# Minibinder variants against an Acetobacteraceae general stress protein

The target is a general stress protein from Acetobacteraceae that contains an FMN-binding split barrel domain.

Target sequence: MAHAISDDEARIKVRELVKKIGLVMLVTSDDDGALHSRPMAVMGLEQDKVWFFTDVESPKTLEIGRDHDVLLACANPAGQEFVSVTGRAKVMQDEAKQKELWSEAARLWFPKGHKSENLAIIEVEMLGAEYWDSPGSKVLFAYGYVKALVAGKTPDTGEHSKVKFERI

Starting design, a 68-residue minibinder: HEYVSRPLTEEQHIEAGAQYYQRYLELRGQGLKMDDALAKVIDEVEKRYNEDNSAKILAYFREYFPGV

Here is the predicted structure of the unmutated complex.
Amino acid sequence: MAHAISDDEARIKVRELVKKIGLVMLVTSDDDGALHSRPMAVMGLEQDKVWFFTDVESPKTLEIGRDHDVLLACANPAGQEFVSVTGRAKVMQDEAKQKELWSEAARLWFPKGHKSENLAIIEVEMLGAEYWDSPGSKVLFAYGYVKALVAGKTPDTGEHSKVKFERI
Amino acid sequence: HEYVSRPLTEEQHIEAGAQYYQRYLELRGQGLKMDDALAKVIDEVEKRYNEDNSAKILAYFREYFPGV
Repeated sequence: MAHAISDDEARIKVRELVKKIGLVMLVTSDDDGALHSRPMAVMGLEQDKVWFFTDVESPKTLEIGRDHDVLLACANPAGQEFVSVTGRAKVMQDEAKQKELWSEAARLWFPKGHKSENLAIIEVEMLGAEYWDSPGSKVLFAYGYVKALVAGKTPDTGEHSKVKFERI
Repeated sequence: HEYVSRPLTEEQHIEAGAQYYQRYLELRGQGLKMDDALAKVIDEVEKRYNEDNSAKILAYFREYFPGV
């Protein structure tokens, strides 16, 4: 590695890794502050948004509602690829977006297709991320956090990068 | 291989679901992304089995994955 990774390069890398991993843990909190998580399949990813399908009546859908802090924990141990995404989630039902995101793999859960009555979308806005992307090396994140660490004089975070996403 | 239109037993549906999970793992090992591997398994089941058997086999195959 000849130079430090720019924020834009780190954001691209985060998007590539999340998309490549494809099946990620969505971590939510309940009203008592307890954390719950479950695997979720990435249905789409653009810019700072990640989309998942869900059953509108599921407990996680009810827990998220219209605004919920979440974490995406993404792991591919065989490739030593990991991503931790801090984000904000909301649930929506949007016929055009559901059709756009539809893939035949989703028929495993929604046999009636993109018009299934209980189909809903979890939209996660990615607010920051950490990633690890090589066998035997740790190229860790940071957007915003790296800037804060440099300002806070934490010099031994050398190979670590965090990425912070912003709305477009 | 051969198309199956005769009614299968529940035990045969369960066994086929497990075999297709192994097929899914093989496809992932070949480098297919998760959604591509899932779509291929669904296609392979629907090409080999009639609608009734396919639905039941895929329901058991689905149990190897988290719910939505």

The site centres on a helical stretch of the target bearing Ala105, Arg107, Leu108 and Trp109, and extends to strand residues such as Leu23, Pro39 and Thr54. The binder covers it with helix 2, helix 3 and its C-terminal loop.

Nothing here is measured: every structure and outcome is a computed prediction. Each round mutates the binder and compares the variant with its parent, the best design so far, called the incumbent.

## Round 1

With Arg62→Asp, the binder is predicted to bind the target far less readily. In the starting design, Arg62 on helix 3 hydrogen-bonds to the backbone of target Leu108 and lies against both Leu108 and Trp109. Aspartate is much shorter and cannot donate that bond, which may be why the variant has no reliable placement. The starting design remains the incumbent.

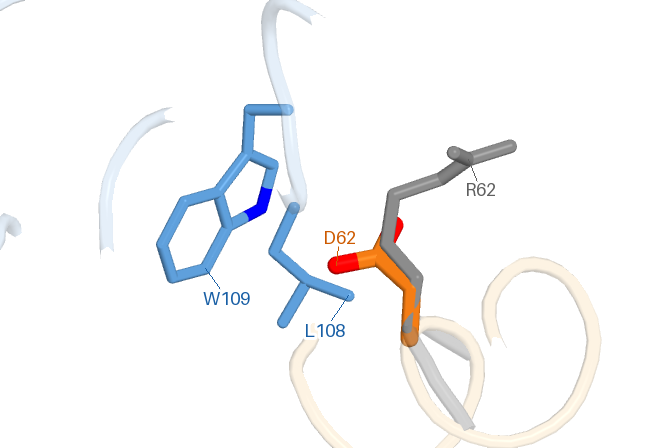
Arg62→Asp laid onto the earlier pose, with the old side chain gray, the new one orange, and target Leu108 and Trp109 blue. Dashes in these pictures mark polar contacts in a single prediction; only those that persist from model to model count as bonds in the text.

## Round 2

For the Leu38→Ile variant, we'd expect stronger binding than the incumbent's. Leucine at this helix 2 position touches target Ala105 and Trp109, whereas isoleucine touches Ala105 and Leu108. The two are equal in size, so branching nearer the backbone probably fits the target helix better. Ile38 is carried forward.

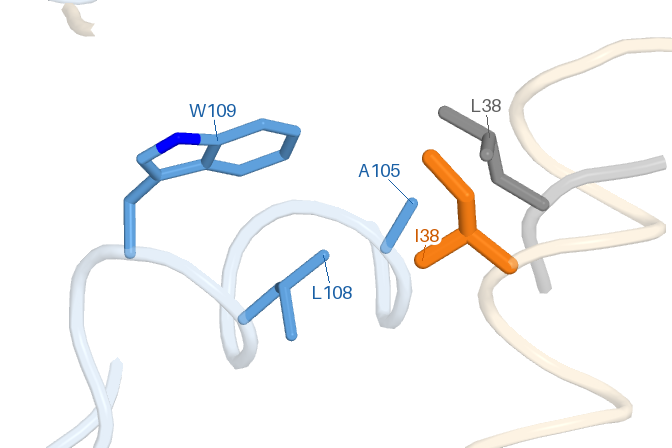
Leu38→Ile beside target Ala105, Leu108 and Trp109.

## Round 3

When introduced into this binder, Glu46→Gln + Arg62→Tyr severely impairs predicted binding. Glutamine lacks the charge that lets Glu46, on helix 2, form a salt bridge with target Arg107, and tyrosine puts a rigid ring where arginine reaches the backbone of target Leu108. No dependable pose emerges, and the damage cannot be divided between the mutations. Neither is kept.

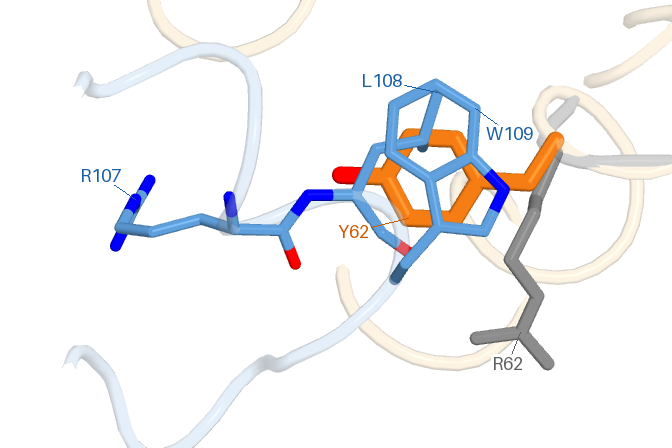
Arg62→Tyr laid onto the earlier pose, with target Arg107, Leu108 and Trp109.

## Round 4

Modelling says Phe65→Ile leaves the interface about as strong as before. Either side chain at this loop position rests on target Leu108 and Trp109, suggesting that an aromatic ring is dispensable. Binder Gly67 gains a backbone hydrogen bond with target Ala41 while binder Pro66 loses its bond to target Trp109, possibly an even trade. The incumbent keeps Phe65.

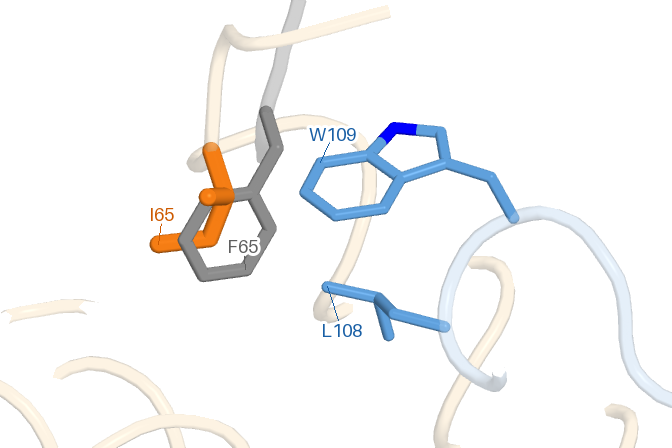
Phe65→Ile with target Leu108 and Trp109.

## Round 5

Predicted binding after Arg62→Gly is far weaker. Without a side chain, position 62 only grazes target Leu108, giving up the hydrogen bond and the contact with target Trp109. Binder Leu58 also comes away from target Leu108, so the arginine may help seat neighbouring parts of helix 3. Arg62 stays.

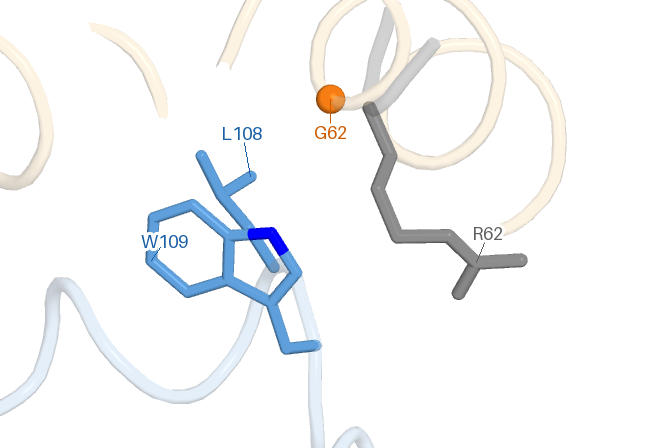
Arg62→Gly with target Leu108 and Trp109.

## Round 6

With Arg62→Met in place, binding is expected to fall sharply relative to the incumbent. Methionine is long and flexible like arginine, but its side chain has no donor for the backbone of target Leu108. That is a plausible cause, although the variant's placement is too uncertain to show which contacts survive. The mutation is dropped.

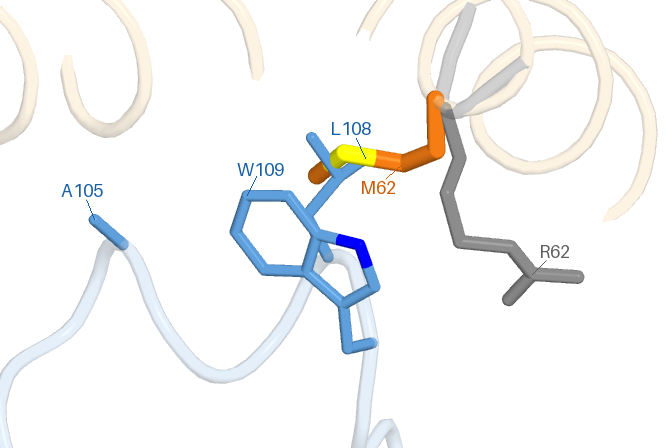
Arg62→Met laid onto the earlier pose, near target Ala105, Leu108 and Trp109.

## Round 7

Carrying Arg62→Ile, the binder is predicted to engage the target much less readily. No trustworthy pose is available to inspect. Isoleucine's hydrophobicity might suit target Leu108 and Trp109, but it apparently cannot make up for arginine's reach and hydrogen bond. The incumbent stands.

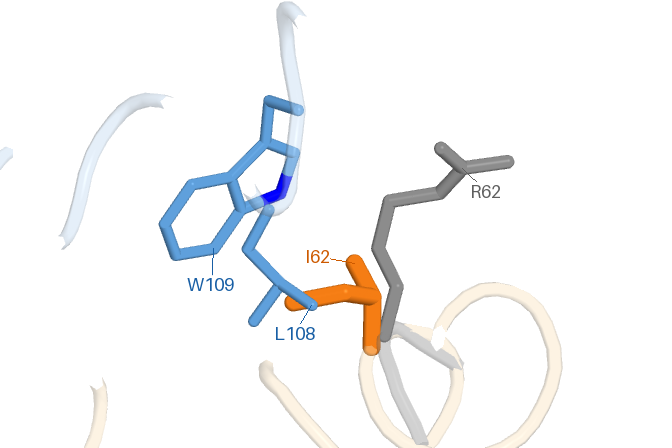
Arg62→Ile laid onto the earlier pose, beside target Leu108 and Trp109.

## Round 8

For Arg62→Trp + Val68→Leu, we'd expect binding far weaker than the incumbent's. The incumbent's terminal Val68 sits against target Thr54, Asp55, Trp109 and Phe110, with its backbone bonded to target Lys60. The variant cannot be placed with confidence. Losing Arg62 could suffice to explain this, so the effect of Leu68 alone stays unknown. Both mutations are discarded.

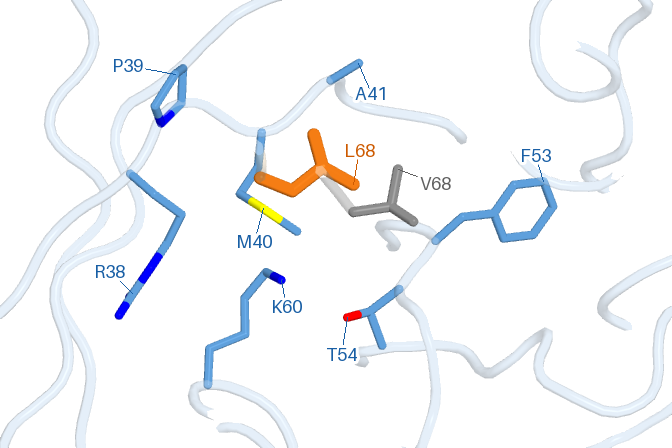
Val68→Leu laid onto the earlier pose, with target residues including Pro39, Phe53, Thr54 and Lys60.

## Round 9

Introducing Asp35→Leu improves predicted binding to the target. Aspartate at this helix 2 position touches only target Ala105. Leucine keeps that contact and reaches target Met43, while binder Ala39 also settles against target Ala105. A hydrocarbon side chain likely suits this nonpolar patch better than a carboxylate, which is costly to take out of water. Leu35 joins Ile38 in the incumbent.

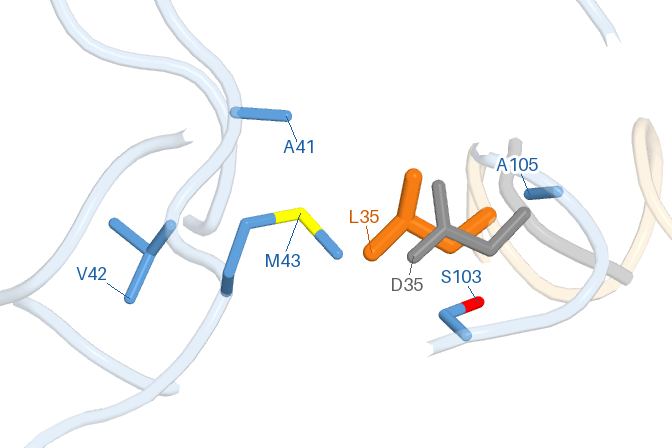
Asp35→Leu with target Ala41, Val42, Met43, Ser103 and Ala105.

## Round 10

Modelling says Ala39→Tyr + Val68→Phe weakens the interface. On helix 2, Tyr39 meets the same target residues as alanine, Glu104 and Ala105. Phe68 exchanges target Thr54 for Phe53 while holding on to Trp109, Phe110 and Lys60. Elsewhere, binder Ile42 parts from target Arg107, and binder Pro66 loses its hydrogen bond to target Trp109. The added bulk may shift the binder, but neither mutation can be singled out, and neither is retained.

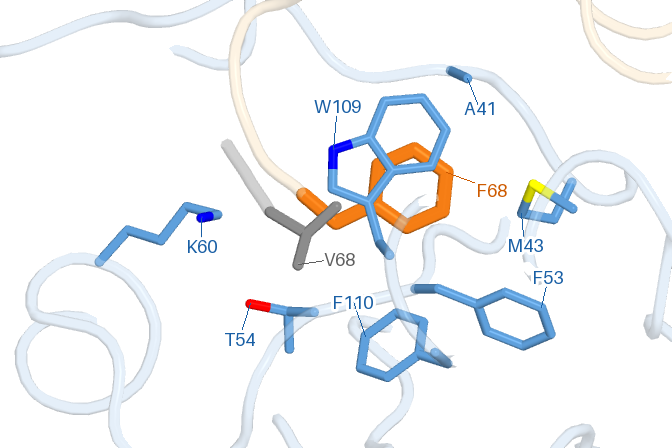
Val68→Phe among target residues including Phe53, Thr54, Lys60, Trp109 and Phe110.

## Round 11

Computed binding after Leu35→Thr is weaker. Threonine still touches target Ala105 but falls short of Met43, and binder Ala39 loses its contact with target Ala105. This undoes the packing gained in round 9, supporting the idea that position 35 benefits from nonpolar reach. Leu35 stays.

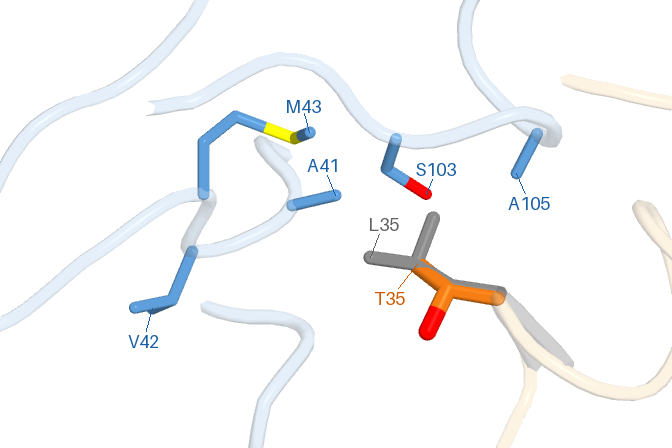
Leu35→Thr with target Ala41, Val42, Met43, Ser103 and Ala105.

## Round 12

Once Glu51→Lys + Phe61→Leu is applied, binding is expected to increase relative to the incumbent. Both positions lie on helix 3. Residue 51 makes no lasting contact with the target in either form, and residue 61 leans on target Leu108 in both. The contacts therefore do not explain the gain, and neither mutation can take the credit alone. Both are carried forward.

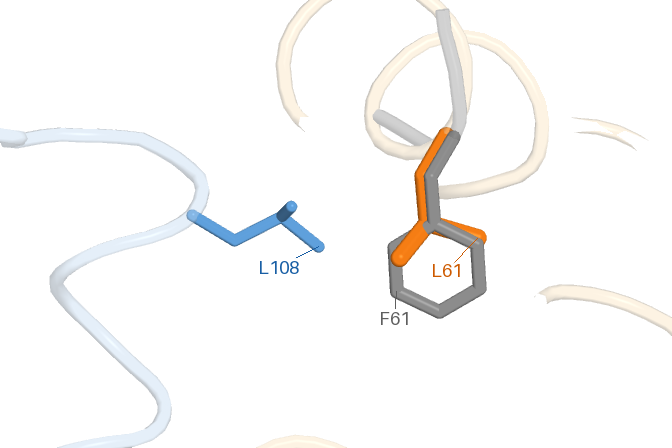
Phe61→Leu beside target Leu108.

## Round 13

With Phe65→Trp, the binder is predicted to bind far less readily. Tryptophan still lies against target Leu108 and Trp109, and binder Gly67 gains a backbone bond with target Ala41. However, binder Ile38, which touches both target Leu108 and Trp109 in the incumbent, loses them, and binder Leu61 separates from target Leu108. Since the smaller isoleucine is tolerated here, the large indole probably crowds its neighbours off the target. Phe65 is retained.

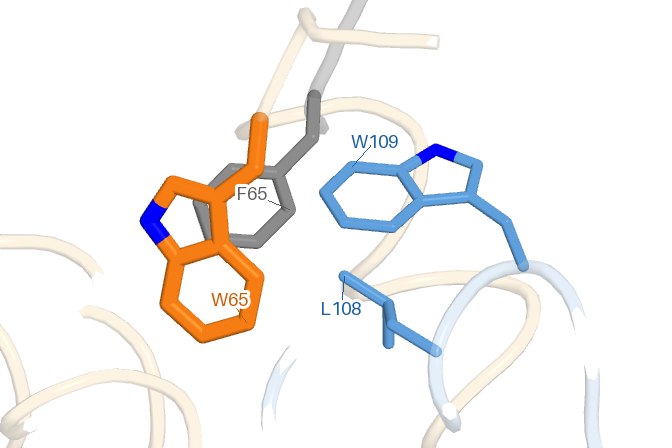
Phe65→Trp with target Leu108 and Trp109.

## Round 14

For Arg62→Met, now made in the updated incumbent, we'd again expect much weaker binding. This time there is a pose to read: methionine preserves the packing against target Leu108 and Trp109 but lacks the hydrogen bond to the Leu108 backbone. This suggests that arginine's polar head, through that bond or its charge, supplies something packing cannot. The incumbent keeps Arg62.

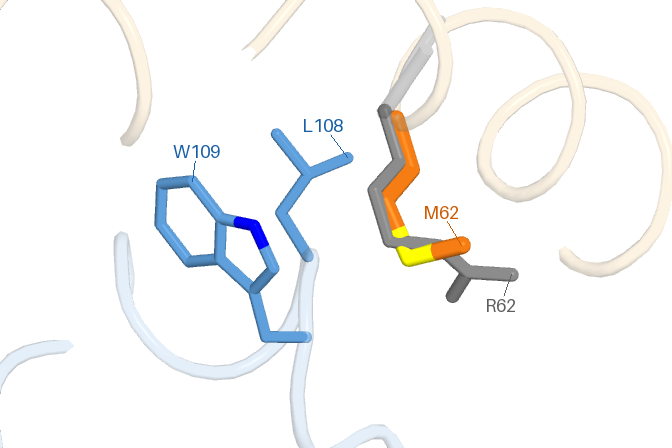
Arg62→Met with target Leu108 and Trp109.

## Round 15

Placed in this binder, Ile38→His greatly impairs predicted binding. Ile38 nestles among target Ala105, Leu108 and Trp109, whereas the histidine variant finds no convincing position on the target. A flat, polar ring is probably a poor match for that hydrophobic surface. Ile38 stays.

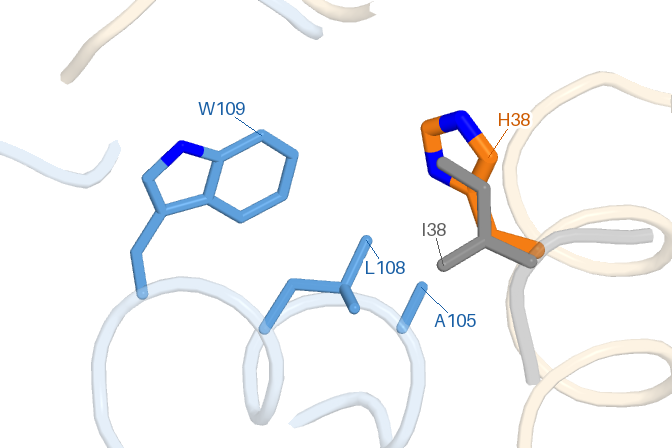
Ile38→His with target Ala105, Leu108 and Trp109.

## Round 16

Modelling says Met34→Leu leaves the strength of the interface essentially intact. Met34 on helix 2 touches target strand residues Leu23 and Ala41, while leucine reaches only Leu23. The Ala41 contact thus seems to contribute little. The incumbent is unchanged.

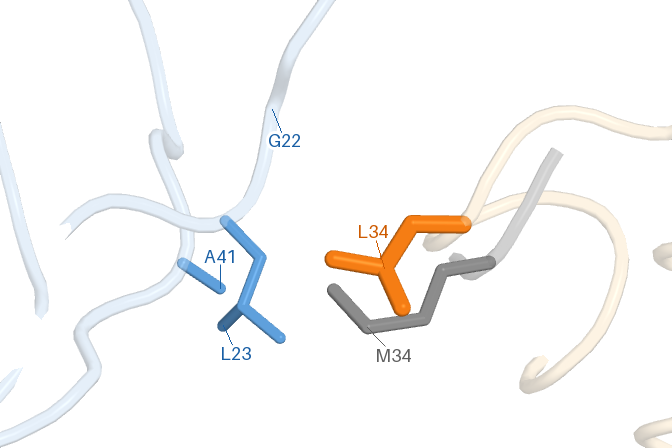
Met34→Leu near target Gly22, Leu23 and Ala41.

## Round 17

Predicted binding after Met34→Tyr is about the same. Tyrosine keeps the contacts with target Leu23 and Ala41, but others rearrange. The hydrogen bond to target Trp109 passes from the backbone of binder Pro66 to that of Phe65, Pro66 meets target Leu23, and binder Gly67 forms a backbone bond with target Pro39. Meanwhile, binder Ile38 and Ile42 lose touch with target Trp109 and Arg107, respectively. These gains and losses may cancel, and Met34 is kept.

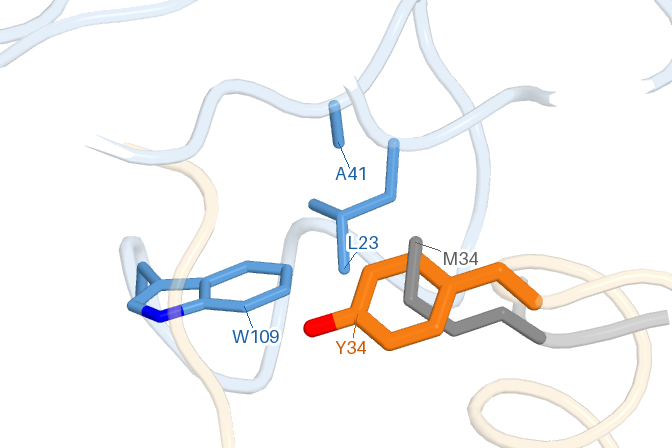
Met34→Tyr with target Leu23, Ala41 and Trp109.

## The final design

The best design overall is the incumbent from round 12, carrying Asp35→Leu + Leu38→Ile + Glu51→Lys + Phe61→Leu. It is predicted to bind far better than the starting design, and its interface is modelled with confidence.

Final sequence: HEYVSRPLTEEQHIEAGAQYYQRYLELRGQGLKMLDAIAKVIDEVEKRYNKDNSAKILAYLREYFPGV

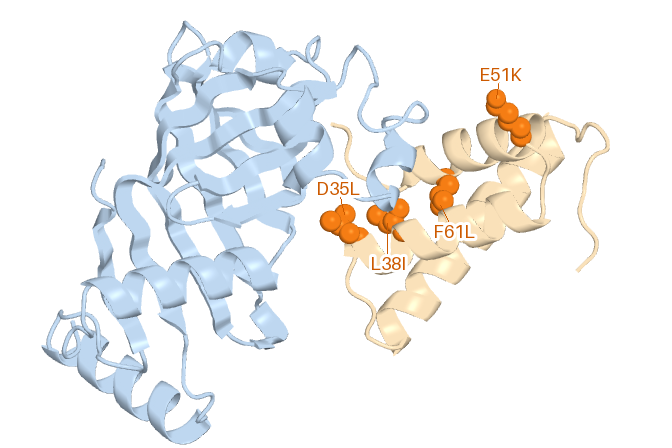
The final complex, with the target pale blue, the binder pale orange and the side chains that differ from the start as orange spheres.

## What this target wants from a binder

The predictions favor a binder that surrounds target Ala105, Leu108 and Trp109 with medium-sized hydrophobic side chains and hydrogen-bonds to the Leu108 backbone through an arginine at position 62. On helix 2, they favor isoleucine at 38 and a leucine at 35 that reaches target Met43. On helix 3, Lys51 and Leu61 are supported only as a pair.

Binder Ile42, Leu58 and Pro66 also line the modelled interface but are never varied. Ala39, Val68 and Glu46, the salt-bridge partner of target Arg107, are changed only in double mutants, so keeping them is the cautious choice. There is more freedom at position 34, where methionine, leucine and tyrosine fare alike, and at 65, where isoleucine matches phenylalanine.

The predictions argue against replacing Arg62, even with a residue that preserves its packing. They also disfavor short polar side chains at 35, histidine at 38, tryptophan at 65, and the combination of tyrosine at 39 with phenylalanine at 68.